# Edits to a nanobody against a TorD/DmsD family chaperone

The target is a TorD/DmsD family molecular chaperone from Deferribacterales.

Target sequence: MDYIKVNVISHILSVFFYDPKDIFADESEELFKEYEEVIRDYGSEYLDVFKNIKNSFYQLDLEELRVDYAKLFVGPFKLLAYPYGSVYLEEEKLLNGITTKEVEKLYLRANLELSDVKNVTADHIAVELEFISYMAHKLSENSNDNESLEILSEFIEKYYRPFASQLSKDIIKNAETEFYKNIGKMLELFTESLSNLDLSKKY

Starting nanobody, numbered sequentially along the chain: QVQLQESGGGLVQPGGSLRLSCAASGTLLYVSSLGWYRQAPGKERELVASITPFSLISYAESVEGRFTISRDNVKNTLYLQMNSLKPEDTAMYYCRDLLTGSWGQGTQVTVSS

Folding the sequences together gives this model.
């Protein structure tokens, strides 16, 4: 298993789900340069979609990105690609559902706790991608850590893949910018690739 | 290239406190996942604490309740506040960028009984 690749791609995807006003200021060139370098080294099959993301960013102004971000992920209008697991996984499609609490329990089993500084729940796509990145890093240092592997496998199978698969389709369908459309494509590719990392099914 | 420089180590009595700093350049801490590791003589490096951009935080069981990881995004600096220090905490302490795998040079912490 290529846990270094999973770490790199999951981390980069997480950052792309931040509010663009928080990360795409004057330092965006350094961010794209750093990420292109690590993708080339560790996840080269993502390089084309990443370059599309980068190129489309420079063809847009920040206001266009912020409008598309708000339409896709925030509201208050139609929820086109609402980035929370409970909205996709539960019949009632509300925040802070039962699956949100189950995700929190998995984080606790992994000795992780989410601070409430960012005002998001544990099942926000960016937080879930950070968790995958962290667990992949941990497994890259000790691939014999069976407890971490069980936690990550359960998380991906029950809470991440069903959510992210549908979220990526909603982003691709509804994005107005090539920037967010390609982020949706990158999320789709990454989420599909995790089926090859389903190590618990091999027993 | 990511460069990490630790400081704040030293000699301290059991029960004392130290605050370690890790100054970063070539990366933006507000989008970085970072960790403090330590290596005691004759032992392997172990993760002590970690923090992600959304503040998913972990601690090793041996330091939970005594150590606090934090960061200052304005100063681009990672911190480890170490309280109630024990002789078992004696080690070289390293900060690490968990994406790139980059290590700092380390700072020595010695807890002398």
């Amino acid at each position: 298993m290529d846990y270094i690749k999973v770490n790199v791609i999951s981390h980069i995807l997480s950052v792309f789900f931040y509010d663009p006003k928080d990360i795409f200021a004057d330092e965006s060139e350094e961010l794209f340069k750093e990420y292109e370098e690590v993708i080339r080294d560790y996840g080269s099959e993502y390089l084309d979609v990443f370059k599309n993301i980068k190129n489309s960013f420079y063809q847009l102004d920040l206001e266009e990105l912020r409008v598309d971000y708000a339409k896709l992920f925030v509201g208050p209008f139609k929820l086109l690609a609402y980035p929370y697991g409970s909205v996709y996984l539960e019949e009632e499609k509300l925040l802070n559902g039962i699956t949100t609490k189950e995700v929190e329990k998995l984080y606790l089993r992994a000795n992780l706790e989410l601070s409430d500084v960012k005002n998001v729940t544990a099942d926000h796509i960016a937080v879930e991608l950070e968790f995958i990145s962290y667990m992949a890093h941990k497994l890259s240092e000790n691939s014999n850590d069976n407890e971490s592997l069980e936690i990550l496998s359960e998380f991906i199978e029950k809470y991440y893949r069903p959510f992210a698969s549908q979220l990526s389709k909603d982003i691709i369908k509804n994005a107005e910018t090539e920037f967010y459309k390609n982020i949706g494509k990158m999320l789709e590719l990454f989420t599909e690739s995790l089926s090859n990392l389903d190590l618990s099914k091999k027993y | 290239q990511v460069q990490l420089q630790e400081s704040g180590g030293g000699l301290v009595q059991p029960g004392g406190s130290l605050r370690l700093s890790c100054a970063a350049s070539g990366t933006l801490l507000y989008v970085s996942s970072l960790g403090w590791y330590r290596q005691a003589p004759g032992k392997e490096r172990e993760l002590v604490a970690s923090i992600t951009p959304f503040s998913l935080i972990s601690y090793a069981e041996s330091v939970e309740g005594r150590f606090t990881i934090s960061r200052d995004n304005v100063k681009n600096t990672l911190y480890l506040q170490m309280n109630s220090l024990k002789p078992e905490d004696t080690a070289m302490y390293y900060c690490r960028d968990l994406l790139t795998g980059s290590w700092g040079q380390g700072t020595q912490v010695t807890v002398s009984s």

All structures and binding outcomes here are computed predictions, and none comes from an assay.

(1) S33→R in CDR1 and R96→Y in CDR3 are predicted to weaken binding greatly. R33 gains hydrogen bonds to target N7 and S133, but Y96 gives up the salt bridge to target E141 and only grazes target H137. Binder L98 also loses its backbone bond to N7. The new bonds apparently cannot repay these losses, and the starting design remains the incumbent.

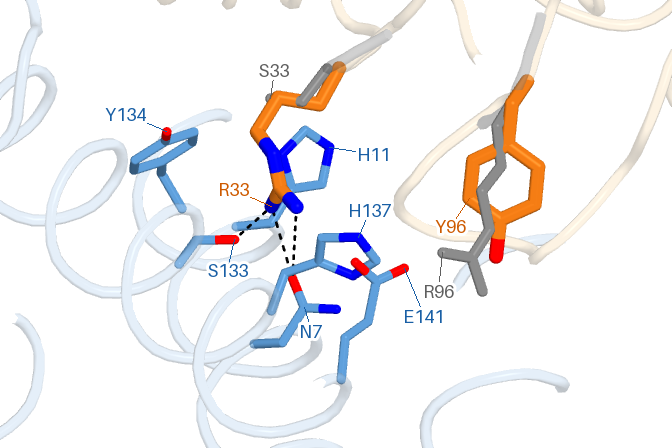
S33→R and R96→Y, with old side chains in gray, new ones in orange, and target residues including N7, S133 and E141 in blue. Only one of the repeated predictions is pictured each time, with dashes for its possible hydrogen bonds; only those that persist from model to model count as bonds in the text.

(2) With F54→R in CDR2 and T100→L in CDR3, the mutant outperforms the incumbent in silico. R54 keeps the phenylalanine's packing on target Y18, A126, V127 and E130, though not on K118 or V120. Where T100 made only glancing contact, L100 rests against target I4 and Y42. Either this hydrophobic contact or a positive charge near E130 could help, and both edits carry forward.

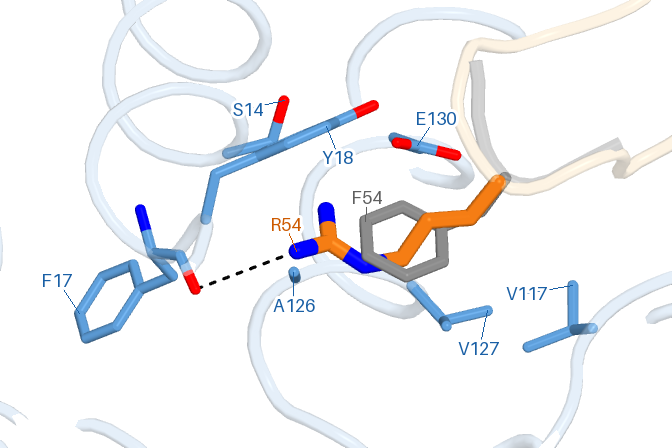
F54→R among target Y18, A126, V127 and E130.

(3) P53→A, L98→F and L99→P make the nanobody far less likely to bind, by the model. A53 still lies against target Y18, but F98 loses the backbone hydrogen bonds to target N7 and H137, and P99 leaves target V8 and H11. Proline restricts the backbone and may distort CDR3, though its effect is not isolated.

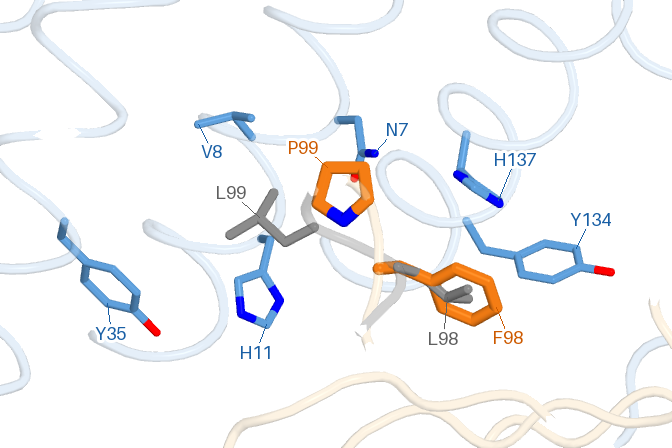
L98→F and L99→P beside target N7, V8, H11 and H137.

(4) The pair S55→M and L98→E is predicted to be very harmful. M55 merely leans on target S115, where serine made a backbone-to-backbone hydrogen bond. E98 hydrogen-bonds to target H137 but lacks leucine's packing there and its backbone bond to target N7. A carboxylate may also be unwelcome near target E141.

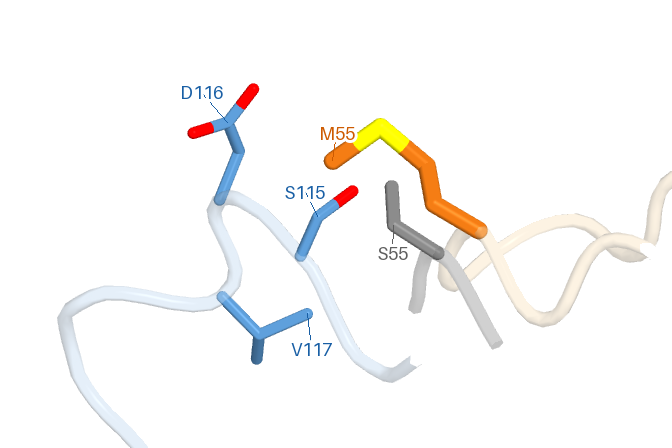
S55→M alongside target S115, D116 and V117.

(5) The mutant carrying T27→H, V31→Y and L56→V underperforms severely in silico. The model cannot place it with confidence, so its contacts are unknown. In the incumbent, T27 touches target E30, V31 meets target V15 and I23, and L56 nestles among target Y107, L112, L114, V127, E130 and F131. Crowding at 31 or underfilling at 56 is plausible but speculative.

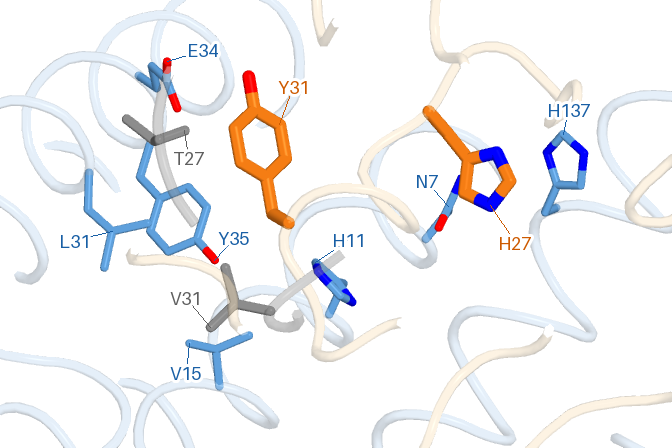
V31→Y and T27→H with target H11, V15, L31 and E34.

(6) Together, Y30→K, P53→E and S55→G are predicted to strengthen binding. K30 exchanges a hydrogen bond to the target D22 backbone for a salt bridge with target E27. E53 bonds to target Y18 and pairs with target K118, although it sits near the like charge of target E130. G55 adds backbone bonding to target S115, perhaps through glycine's flexibility. Binder V31 and Y37 lose hydrogen bonds, yet all three edits join the incumbent.

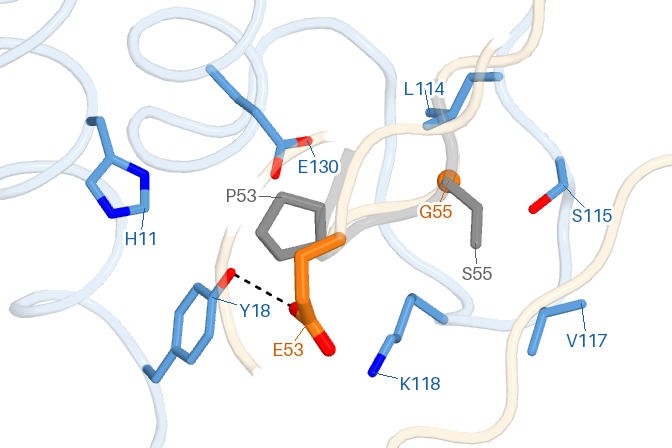
P53→E and S55→G near target Y18, S115, K118 and E130.

(7) T52→I and E53→G yield a mutant that is more likely to bind, by the model. I52 drops threonine's hydrogen bond to target E130 but packs against both E130 and target Y134. G53 surrenders the glutamate's bonds, including its salt bridge, and also removes the negative charge beside E130. Relieved repulsion, added nonpolar contact or both may explain the gain, and both edits are kept.

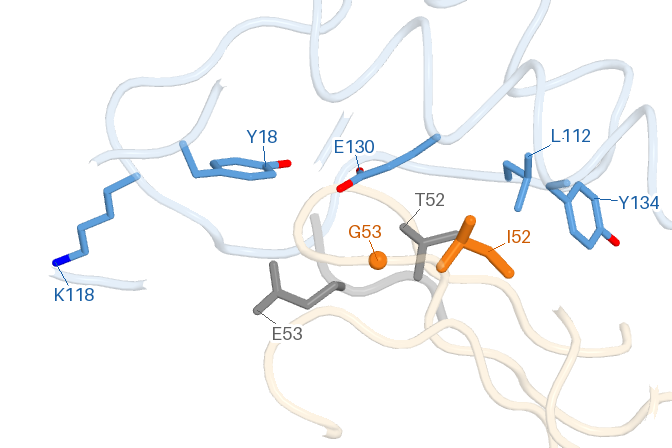
T52→I and E53→G with target K118, E130 and Y134.

(8) Combining L28→I, V31→P and R54→L is predicted to weaken binding sharply. I28 no longer reaches target E27 and L31. P31, which has no amide hydrogen, loses the backbone bond to target H11, along with packing on target V15 and I23. L54 stays on target Y18, but its backbone bonds to target K118 instead of S115 and E130. Any of these changes could be responsible.

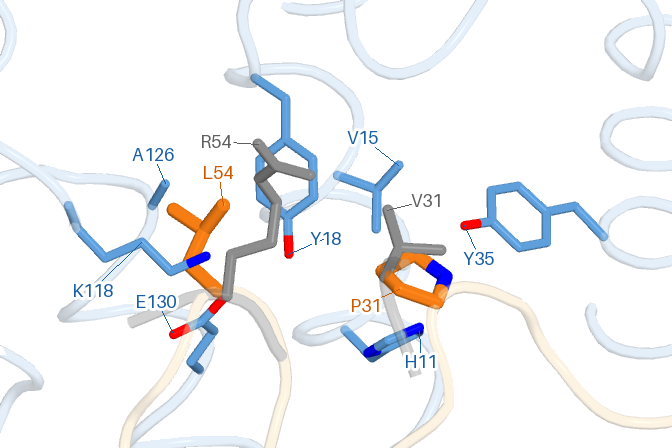
R54→L and V31→P among target H11, V15, Y18 and K118.

(9) The CDR1 edits T27→W and L28→Y are predicted to be harmful. W27 forfeits threonine's hydrogen bond to target E34 and only skims the surface, while Y28 covers target E27 and L31 as leucine did. The larger rings seem to add little, and CDR2 loses contacts along target N111, L112 and E113.

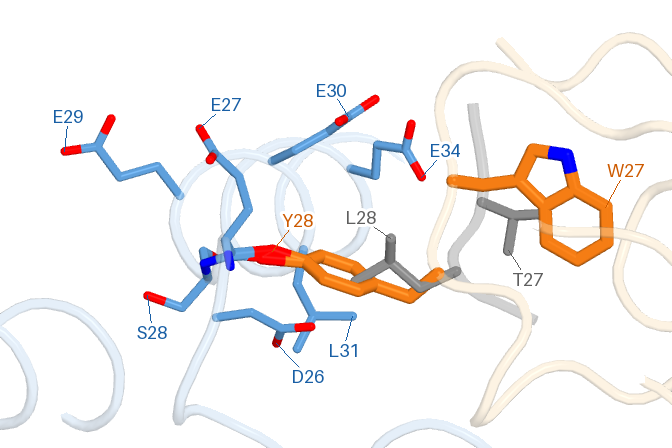
T27→W and L28→Y beside target E27, E30, L31 and E34.

(10) With T27→I, K30→I and L98→Y, the nanobody underperforms the incumbent by a wide margin in silico. The isoleucine side chains cannot replace the hydrogen bonds from T27 to target E34 and from K30 to the target I23 backbone. Y98 preserves leucine's backbone bonds and adds packing on target Y134, so the lost CDR1 polarity is the likelier cause.

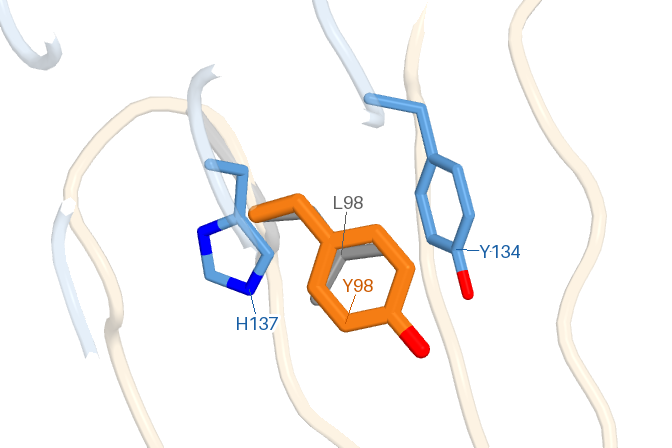
L98→Y next to target Y134 and H137.

(11) V31→A, G55→H and L98→V leave the mutant much less likely to bind, by the model. The shorter A31 loses target I23, and V98 loses the backbone bonds to target N7 and H137, possibly because valine branches close to the main chain. H55 gains broad contact with target Y18, V117, V120, V127 and E130, without rescuing the combination.

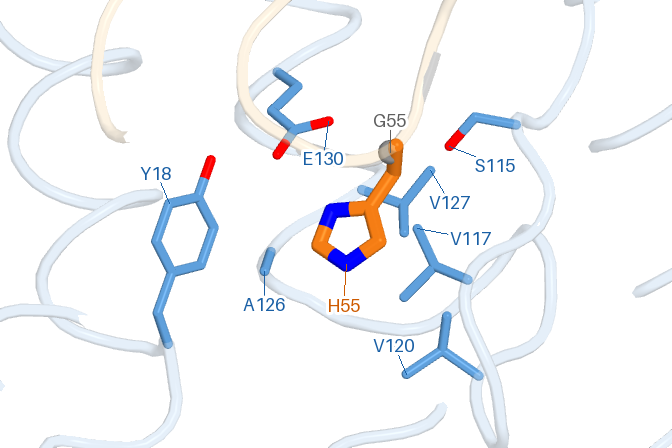
G55→H among target Y18, S115, V117, V120 and E130.

(12) S32→R with L98→M is predicted to weaken binding. Serine only brushed target H11, whereas R32 forms a salt bridge with target E34. M98 retains leucine's contacts and adds target Y134. However, binder T27 and K30 lose their hydrogen bonds and binder D97 sits near the like-charged E34, so the new bridge may come at the expense of its surroundings.

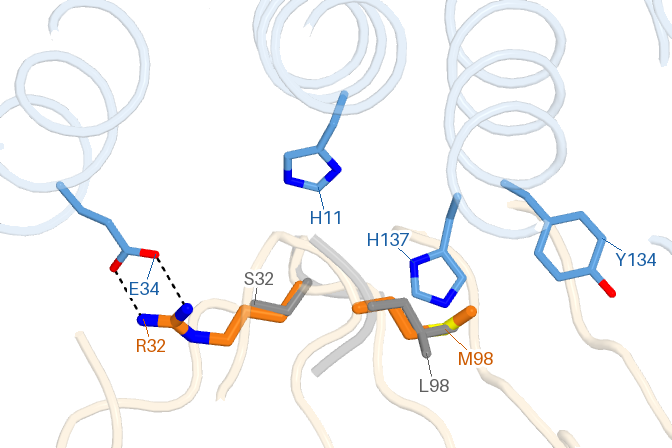
S32→R and L98→M with target H11, E34, Y134 and H137.

(13) The set G53→I, L56→W and S58→G is predicted to be highly harmful. I53 adds packing on target H11, Y18 and E130, and position 58 stays peripheral. W56 loses leucine's contact with target E130 and F131 and reaches target E113 and A122 instead, suggesting that the ring fits this hydrophobic patch poorly. Bulk at 53 may also disturb binder R54, which loses its bond to target S115.

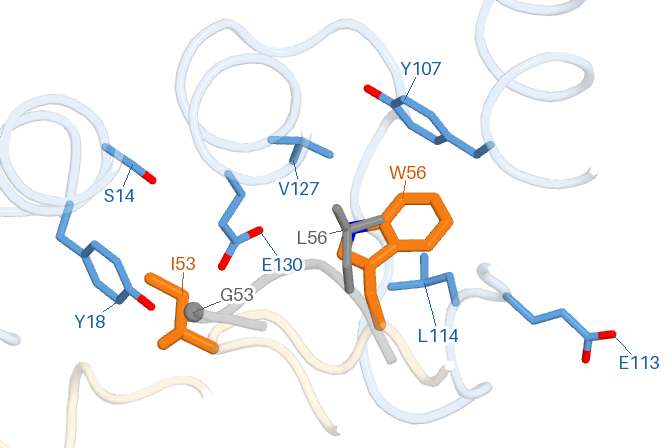
L56→W and G53→I near target Y18, Y107, L114 and E130.

(14) The mutant with K30→R, G53→H and R54→G underperforms heavily in silico. R30 forms a salt bridge with target E27, and H53 hydrogen-bonds to target S14 and E130. G54, however, loses arginine's packing on target Y18 and I23 and its backbone bonds, while binder G55 and L56 lose contacts with E130. CDR2 appears less well seated despite the added bonds.

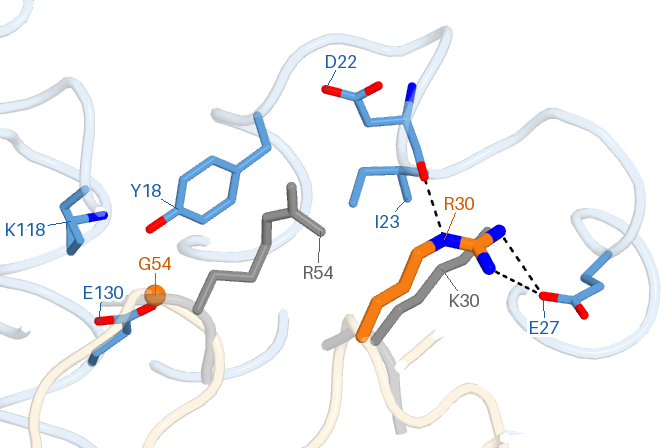
R54→G and K30→R with target Y18, D22, I23 and E27.

(15) I57→N and L98→F are predicted to be harmless but bring no clear gain, so the incumbent stands. N57 keeps the backbone pairing with target E113 while shedding isoleucine's packing. F98 keeps the backbone bonds to target N7 and H137 and adds contact with target Y134. Its tolerance here suggests that mutant 3 suffered from L99→P, P53→A or the combination.

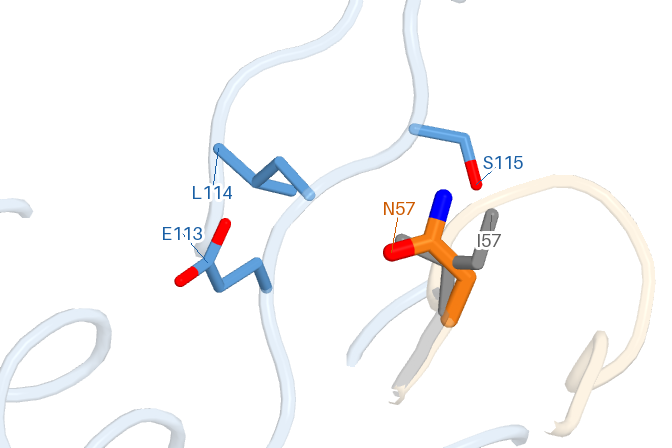
I57→N alongside target E113, L114 and S115.

The best design is mutant 7, which is predicted to bind far better than the start and has a confidently modelled interface. Its net edits are Y30→K, T52→I, P53→G, F54→R, S55→G and T100→L.

Final sequence: QVQLQESGGGLVQPGGSLRLSCAASGTLLKVSSLGWYRQAPGKERELVASIIGRGLISYAESVEGRFTISRDNVKNTLYLQMNSLKPEDTAMYYCRDLLLGSWGQGTQVTVSS

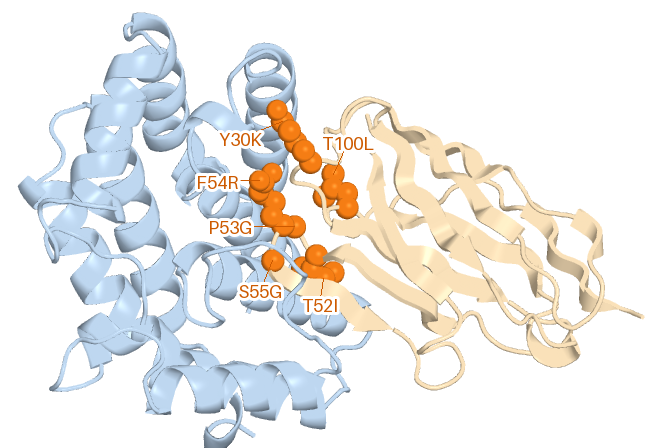
The final complex, with the target in pale blue, the binder in pale orange and side chains that differ from the start as orange spheres.

Because the edits came in groups, preferences at single positions are inferences. In CDR2, the predictions favor a medium-sized hydrophobic residue, L56, in the patch around target Y107, L114, V127 and F131, with nonpolar I52 against target Y134. They favor glycines at 53 and 55 flanking the long R54 side chain on target Y18, while the backbone at binder 55, 57 and 59 bonds to target S115, E113 and N111.

In CDR1, the predictions favor hydrogen-bonding side chains at 27 and 30 and aliphatic ones at 28 and 31. In CDR3, they favor R96 paired with target E141, leucine or possibly phenylalanine at 98 with its backbone bonds intact, and leucines at 99 and 100 against target V8 and Y42. They disfavor combinations that put proline at 31 or 99, resize L56, remove R54 or add bulk at 53 and 55. Extra side-chain contacts seldom appear to compensate for lost backbone hydrogen bonds.